The target is a two-component response regulator from Gloeobacter.

Target sequence: MRAERRTILLVENNPAAVVMVERAFRQGQLDFALKVVLDGREALLYLGGEPPYTDRESYPLPVMVISNIQMPHVSGFELLTWMRRQDHLKDIPVVMLSSSALESDSDQAYALGAFSYLIKPIGTESLINVVQSLNLS

Starting minibinder sequence: QNELEKIFSFLEKLLEYAESQGLPEEDFEDLADFFLEKYGGLFDNFLDFDDDDPPSDEEEELFKEVLKEFLKEKEEEEEEQ

Backbone model:
């Protein structure tokens, strides 16, 4: 009997970056369903269970969120901060994706409670390693 | 949402073709961005392609041209430095 797959939510507005994540999941044979939203506002709706994401059978709560930092309207930092204030979301690991290698940016991500901070372009092995850390918990 | 999934499938086919031609993985995202910038208006023509089949002769000819143009522009950028 096949175990029900856990969901990872990807918040990424660049289709090329989405495809790179999808390739990493396939190459790493990662046994997670990947759900994609294209901006931070959609991420809030998804995680909050707001329309059109009201059906948790179709849109399960994720065991990890992978998100860009720089997005219009709702940034990855704002999304992370909001998640940490929600009792049912506050323990979900959040991986931040950024083009910035500045230590001050990664320090801010970790201070806000990020699980990890990855620099784009995302290496397949780096992404696989971060996702596979969930299997050890 | 369905149209977005077809775009992702098409980009995956492009990258598989580029990989088969020896393009290093570090250039994959740039190739996908290049395609979206230069050929994004052609998605209506490609949304009906079956993502499970080998690429058609028409798709392969497009992939070949895209990769050729990408490599040409990449070479030109390096020369301007």
């Amino acid at each position: 009997m096949r175990a029900e797959r856990r969901t990872i939510l990807l918040v990424e507005n660049n289709p090329a970056a989405v495809v790179m994540v999808e390739r990493a999941f396939r190459q790493g044979q990662l046994d997670f369903a990947l759900k994609v939203v294209l901006d931070g506002r959609e991420a809030l709706l998804y995680l909050g269970g707001e329309p059109p994401y009201t059906d948790r059978e179709s849109y399960p709560l994720p065991v990890m969120v992978i998100s860009n930092i720089q997005m219009p309207h709702v940034s990855g930092f704002e999304l992370l901060t909001w998640m940490r204030r929600q009792d049912h979301l506050k323990d979900i690991p959040v991986v931040m994706l950024s083009s910035s290698a500045l230590e001050s940016d990664s320090d801010q991500a970790y201070a806000l409670g990020a699980f990890s901070y990855l620099i784009k372009p995302i290496g397949t092995e780096s992404l696989i390693n971060v996702v596979q850390s969930l299997n050890l918990s | 949402q369905n149209e977005l999934e077809k775009i992702f499938s098409f980009l995956e086919k492009l990258l598989e073709y580029a990989e088969s031609q020896g393009l290093p993985e570090e250039d994959f995202e740039d190739l996908a961005d290049f395609f979206l910038e230069k050929y994004g208006g052609l998605f209506d023509n490609f949304l009906d392609f079956d993502d499970d089949d080998p690429p058609s002769d028409e798709e392969e000819e497009l992939f070949k041209e895209v990769l050729k143009e990408f490599l040409k522009e990449k070479e030109e950028e390096e020369e301007e430095q």

Every structure and ranking here comes from computer prediction, and none from experiment.

## Step 1

What does F34K do in the binder's second helix?

Result: The design ranks lower. Binder Phe34 has no steady target contact, yet with lysine no reliable complex is predicted. Lost contacts cannot explain this; the ring may support the binder's own fold.

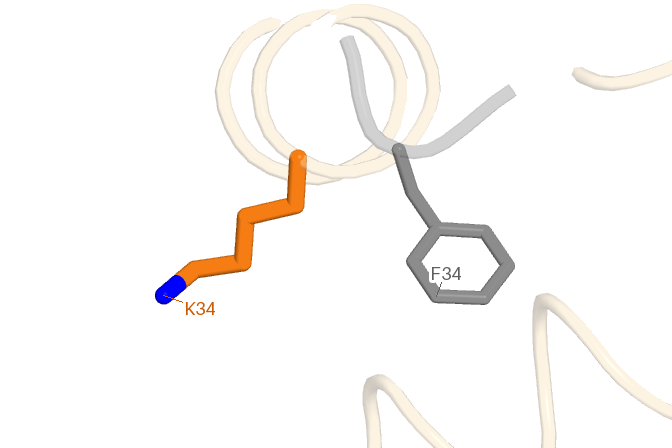
F34K, with no target residue near enough to draw; close-ups show old side chains gray, new ones orange and target residues blue. Throughout, dashed lines are the polar contacts of just the one model drawn; the description keeps to bonds found in a majority of the models.

## Step 2

How does L4K+L11F+E12A+A32Y fare?

Result: It ranks far lower, with no dependable pose. Originally, Leu4 touches target Leu38, Leu11 covers target Pro15 and Val19, and Ala32 meets target Ala16. Glu12 forms salt bridges with target Arg23 and Arg26. Crowding and lost charge pairing could both contribute.

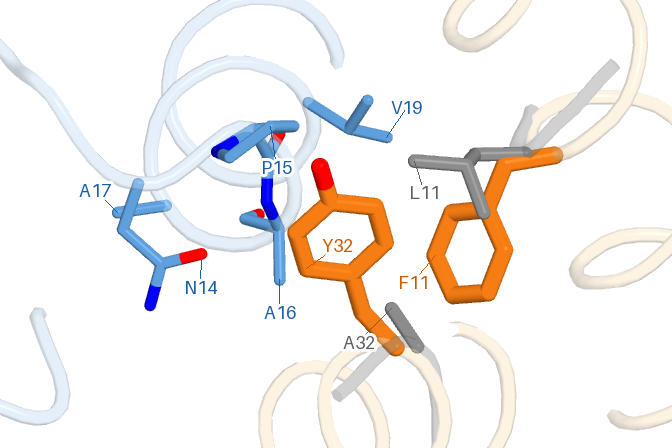
L11F and A32Y, overlaid on the earlier pose, near target Pro15, Ala16 and Val19.

## Step 3

What follows from E12T+L15Y+E29G+L36W?

Result: The ranking falls sharply, and the binder's placement becomes uncertain. Threonine removes Glu12's charge, and glycine removes the side chain lying across target Ala16, Ala17 and Met20. Large rings replace the leucines touching target Arg23 and Pro15. No single change can be blamed.

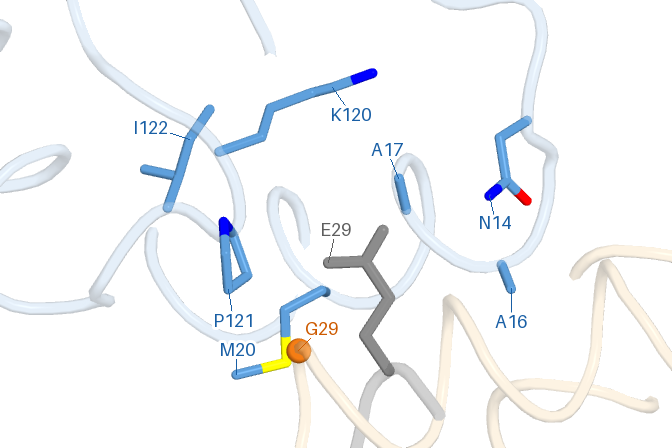
E29G near target Ala16, Ala17 and Met20.

## Step 4

What happens with E25S alone?

Result: It ranks lower. Glu25, in the second helix, hydrogen-bonds to target Thr124, whereas serine only grazes target Met20. Serine is probably too short to reach a polar partner.

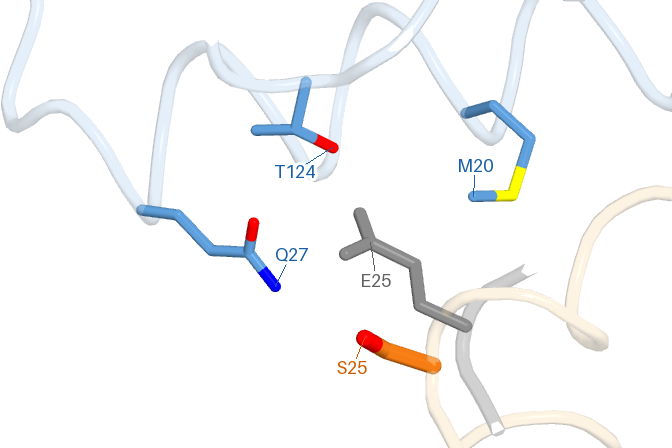
E25S with target Met20, Gln27 and Thr124.

## Step 5

How does D33H compare?

Result: The variant places lower. Asp33 hydrogen-bonds to target Asn14, but histidine merely brushes target Ala16. Binder Glu29 takes up a bond to Asn14, while binder Leu11 loses target Pro15. The ring seems to fit less well than a small polar group.

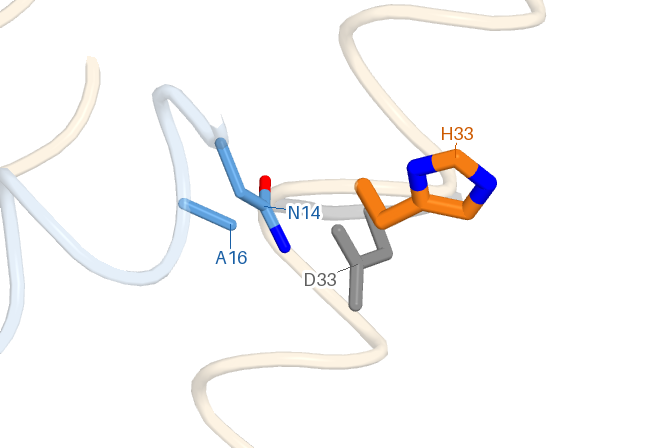
D33H beside target Asn14 and Ala16.

## Step 6

Where does Q1Y+L15R+E25S+E29Y land?

Result: Far lower, without a trustworthy pose. Gln1 has no steady contact to lose, but arginine at 15 may repel target Arg23, which the leucine touched. E25S already ranks lower alone, and the effect of Tyr29 cannot be separated out.

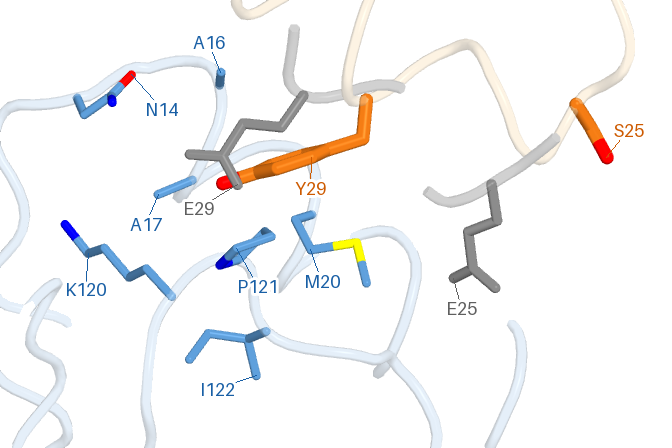
E29Y and E25S, with target Ala16, Ala17, Met20 and Pro121.

## Step 7

What does F8I do in the first helix?

Result: It ranks higher and becomes the working design. Isoleucine covers the same hydrophobic patch as phenylalanine: target Pro15, Val18 and Val19. Binder Leu4 and Ile7 gain contact with Pro15, and binder Leu15 shifts from target Arg23 to Val19. The smaller side chain may let the helix settle more snugly.

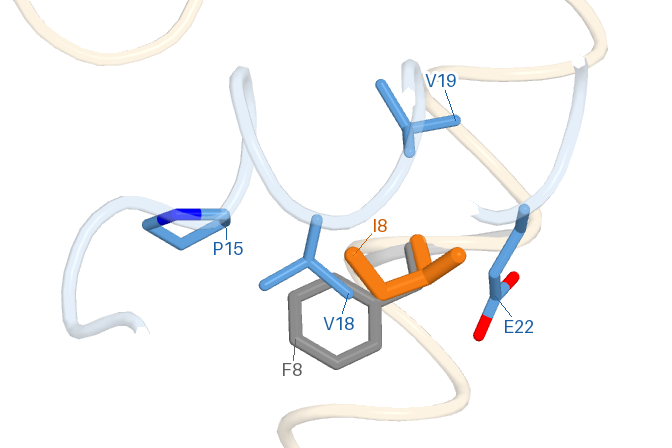
F8I against target Pro15, Val18 and Val19.

## Step 8

How does E5Q+I8L+E29Y+P54E perform?

Result: It ranks higher, and all four changes carry forward. Leu8 keeps the same patch. Where Glu29 touched target Ala16 and Met20, tyrosine also reaches target Ala17 and Pro121 and hydrogen-bonds to target Asn14. Binder Leu15 regains target Arg23, while positions 5 and 54 make no steady contact. The ring's broader coverage is a plausible contributor, though it is not tested alone.

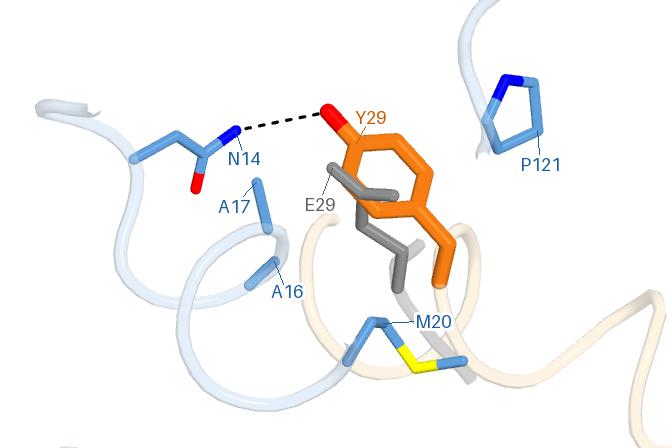
E29Y among target Asn14, Ala16, Ala17, Met20 and Pro121.

## Step 9

What comes of Q5E+A32I+D33W?

Result: The design ranks much lower, and no clear docking emerges. Position 5 simply reverts. Isoleucine and tryptophan may crowd the spot where Ala32 meets target Ala16 and Asp33 bonds to target Asn14.

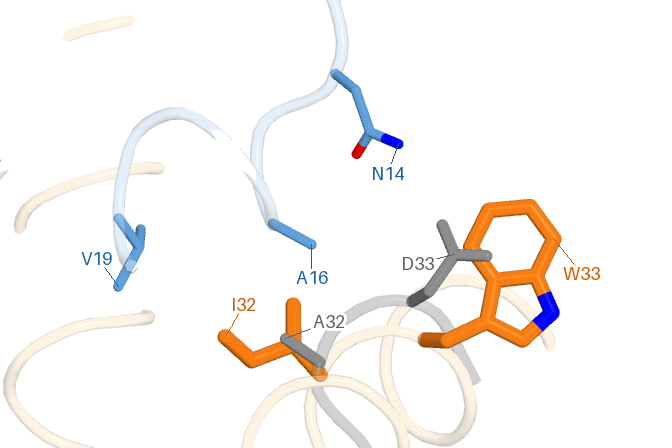
A32I and D33W near target Asn14, Ala16 and Val19.

## Step 10

What about L8V+L15Q+E25T+A32H?

Result: It drops far below the working design, with no reliable pose. Valine offers the hydrophobic patch less surface, and glutamine puts a polar group where Leu15 touched target Val19 and Arg23. Threonine may not reach target Thr124, and histidine may crowd target Ala16. Their separate effects are unknown.

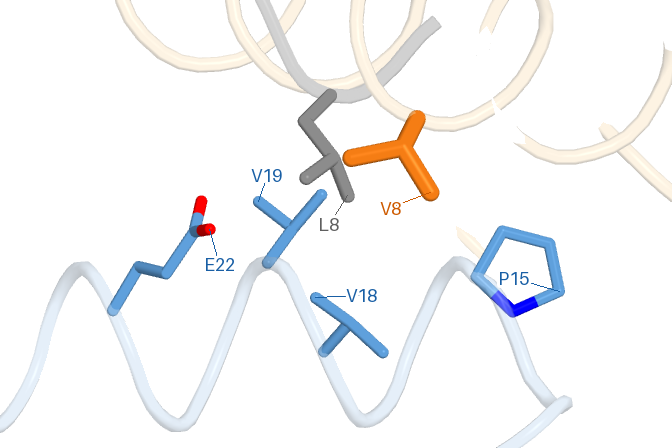
L8V facing target Pro15, Val18 and Val19.

## Step 11

How does L4K do by itself?

Result: It ranks lower. Leu4, near the start of the first helix, rests on target Pro15; lysine touches target Leu38 instead. Binder Asp33 also loses its bond to target Asn14. This nonpolar edge apparently suits leucine better than a charged residue.

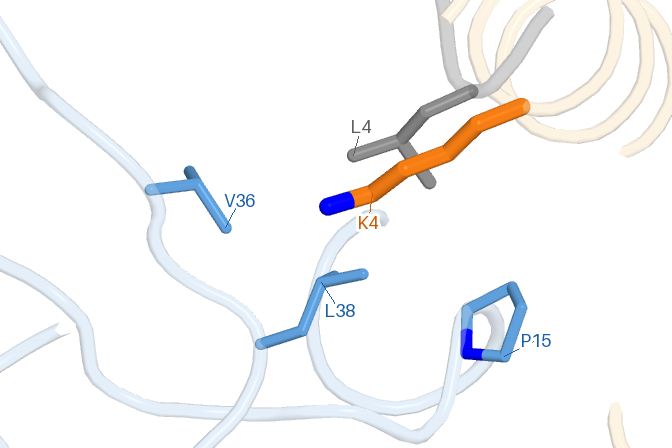
L4K with target Pro15, Val36 and Leu38.

## Step 12

What is the effect of L8E+E12D+A32E+D33G?

Result: A far lower ranking, and an unresolved pose. Positions 8 and 32 bring charges to nonpolar contacts. Aspartate at 12 keeps its charge but has less reach toward the target's arginines, and glycine has no side chain for target Asn14. Any of these could matter.

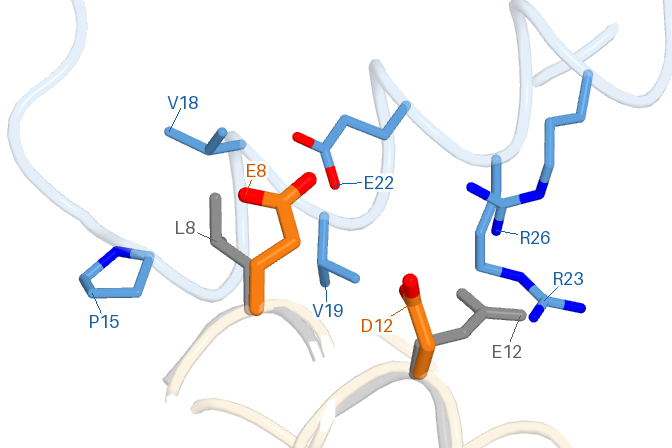
L8E and E12D, overlaid on the earlier pose, near target Val18, Val19, Arg23 and Arg26.

## Step 13

Where does L11V+E12A+E16K+D33G rank?

Result: Much lower, with no convincing complex. The changes shrink the side chain on target Pro15 and Val19, and remove those bonding to target Arg23, Arg26 and Asn14. Binder Glu16 only skims Arg23, but lysine there could add repulsion.

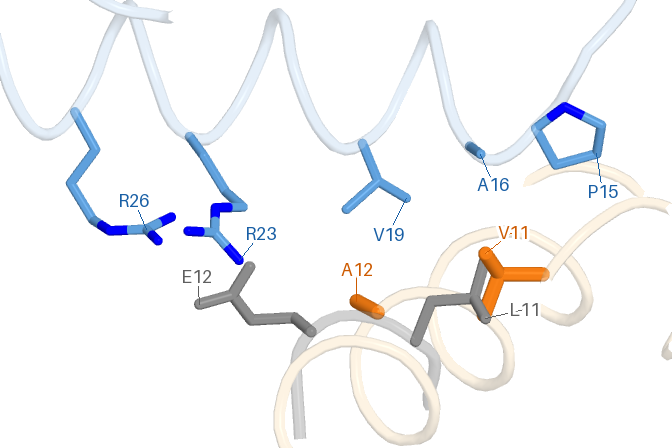
L11V and E12A near target Pro15, Val19, Arg23 and Arg26.

## Step 14

What does I7Q+D33N+D53E bring?

Result: It ranks higher and is the new working design. Asn33 keeps the hydrogen bond to target Asn14 without a charge. Gln7 touches target Pro15 more lightly than isoleucine did, and loop position 53 still makes no steady contact. Elsewhere in the binder, Leu4 gains target Leu38, Glu25 switches its bond from target Thr124 to Gln27, and Tyr29 loses its bond to Asn14. These mixed shifts do not clearly explain the gain.

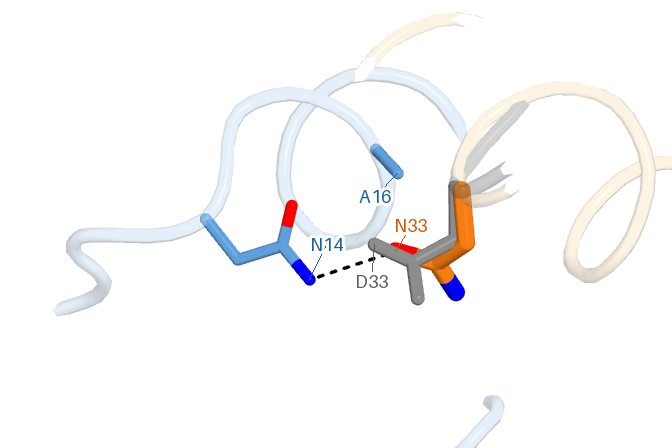
D33N beside target Asn14 and Ala16.

## Step 15

How does L8I+F28L+Y29E+L36M fare?

Result: It ranks far lower. Ile8 keeps its patch, but the second helix loses coverage. Position 28 keeps target Met20 and loses Arg23, position 29 loses target Ala16 and Ala17, and position 36 keeps target Pro15 and loses Ala16. This thinner packing probably contributes.

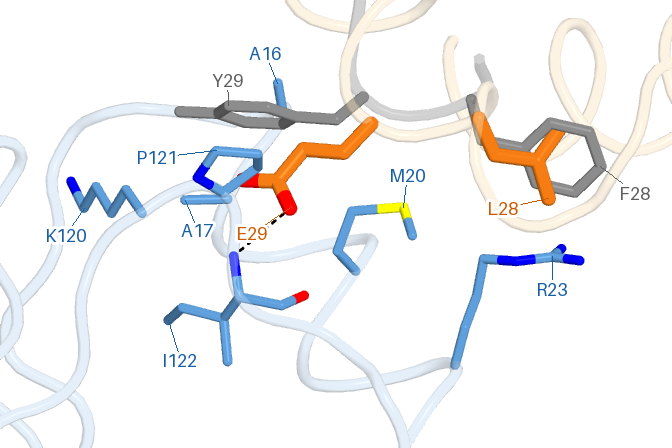
Y29E and F28L with target Ala16, Ala17, Met20, Arg23 and Pro121.

## Step 16

What follows from L8Q+L15F+E16D+E25P?

Result: The ranking is far lower, although Phe15 adds contact with target Met20 and Asp16 forms a salt bridge with target Arg23. Gln8 lays a polar group on the hydrophobic patch, and Pro25 loses the bond to target Gln27. Binder Leu11 trades target Val19 for Ala16, while binder Phe28 and Ala32 lose Arg23 and Ala16, respectively. The new contacts apparently cannot offset these costs.

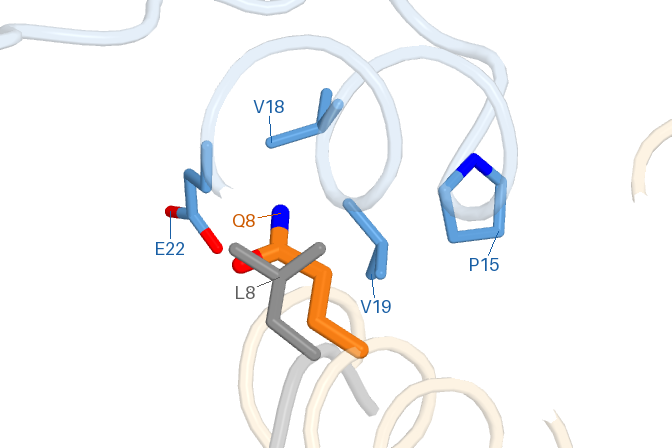
L8Q against target Pro15, Val18 and Val19.

## What the target wants

The best design comes from step 14 and carries E5Q+I7Q+F8L+E29Y+D33N+D53E+P54E. It ranks far higher than the start, with a confidently predicted interface.

Final sequence: QNELQKQLSFLEKLLEYAESQGLPEEDFYDLANFFLEKYGGLFDNFLDFDDDEEPSDEEEELFKEVLKEFLKEKEEEEEEQ

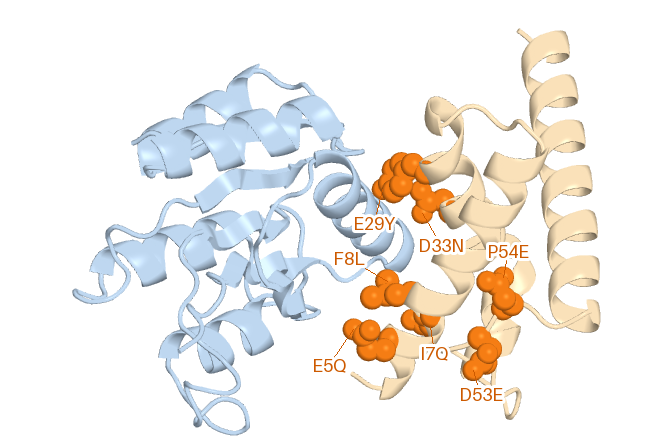
The final complex, with the target pale blue, the binder pale orange and changed side chains as orange spheres.

On the binder's first helix, the predictions favor leucines at 4, 11 and 15, and leucine or isoleucine at 8. Together these cover target Pro15, Val18, Val19 and Leu38. Glutamates at 12 and 19 pair with target Arg23, and Glu12 also reaches Arg26.

On the second helix, they favor aromatic rings at 28 and 29 over target Met20, with small Ala32 and hydrophobic Leu36 against target Ala16. Position 25 appears to need a long polar side chain, and position 33 a compact hydrogen-bonding partner for target Asn14, such as asparagine or aspartate.

The single changes argue against lysine at 4 or 34, serine at 25 and histidine at 33. Evidence from combined changes is less certain, but suggests avoiding polar groups at 8, bulk at 32, loss of Glu12 and positive charge near the target's arginines.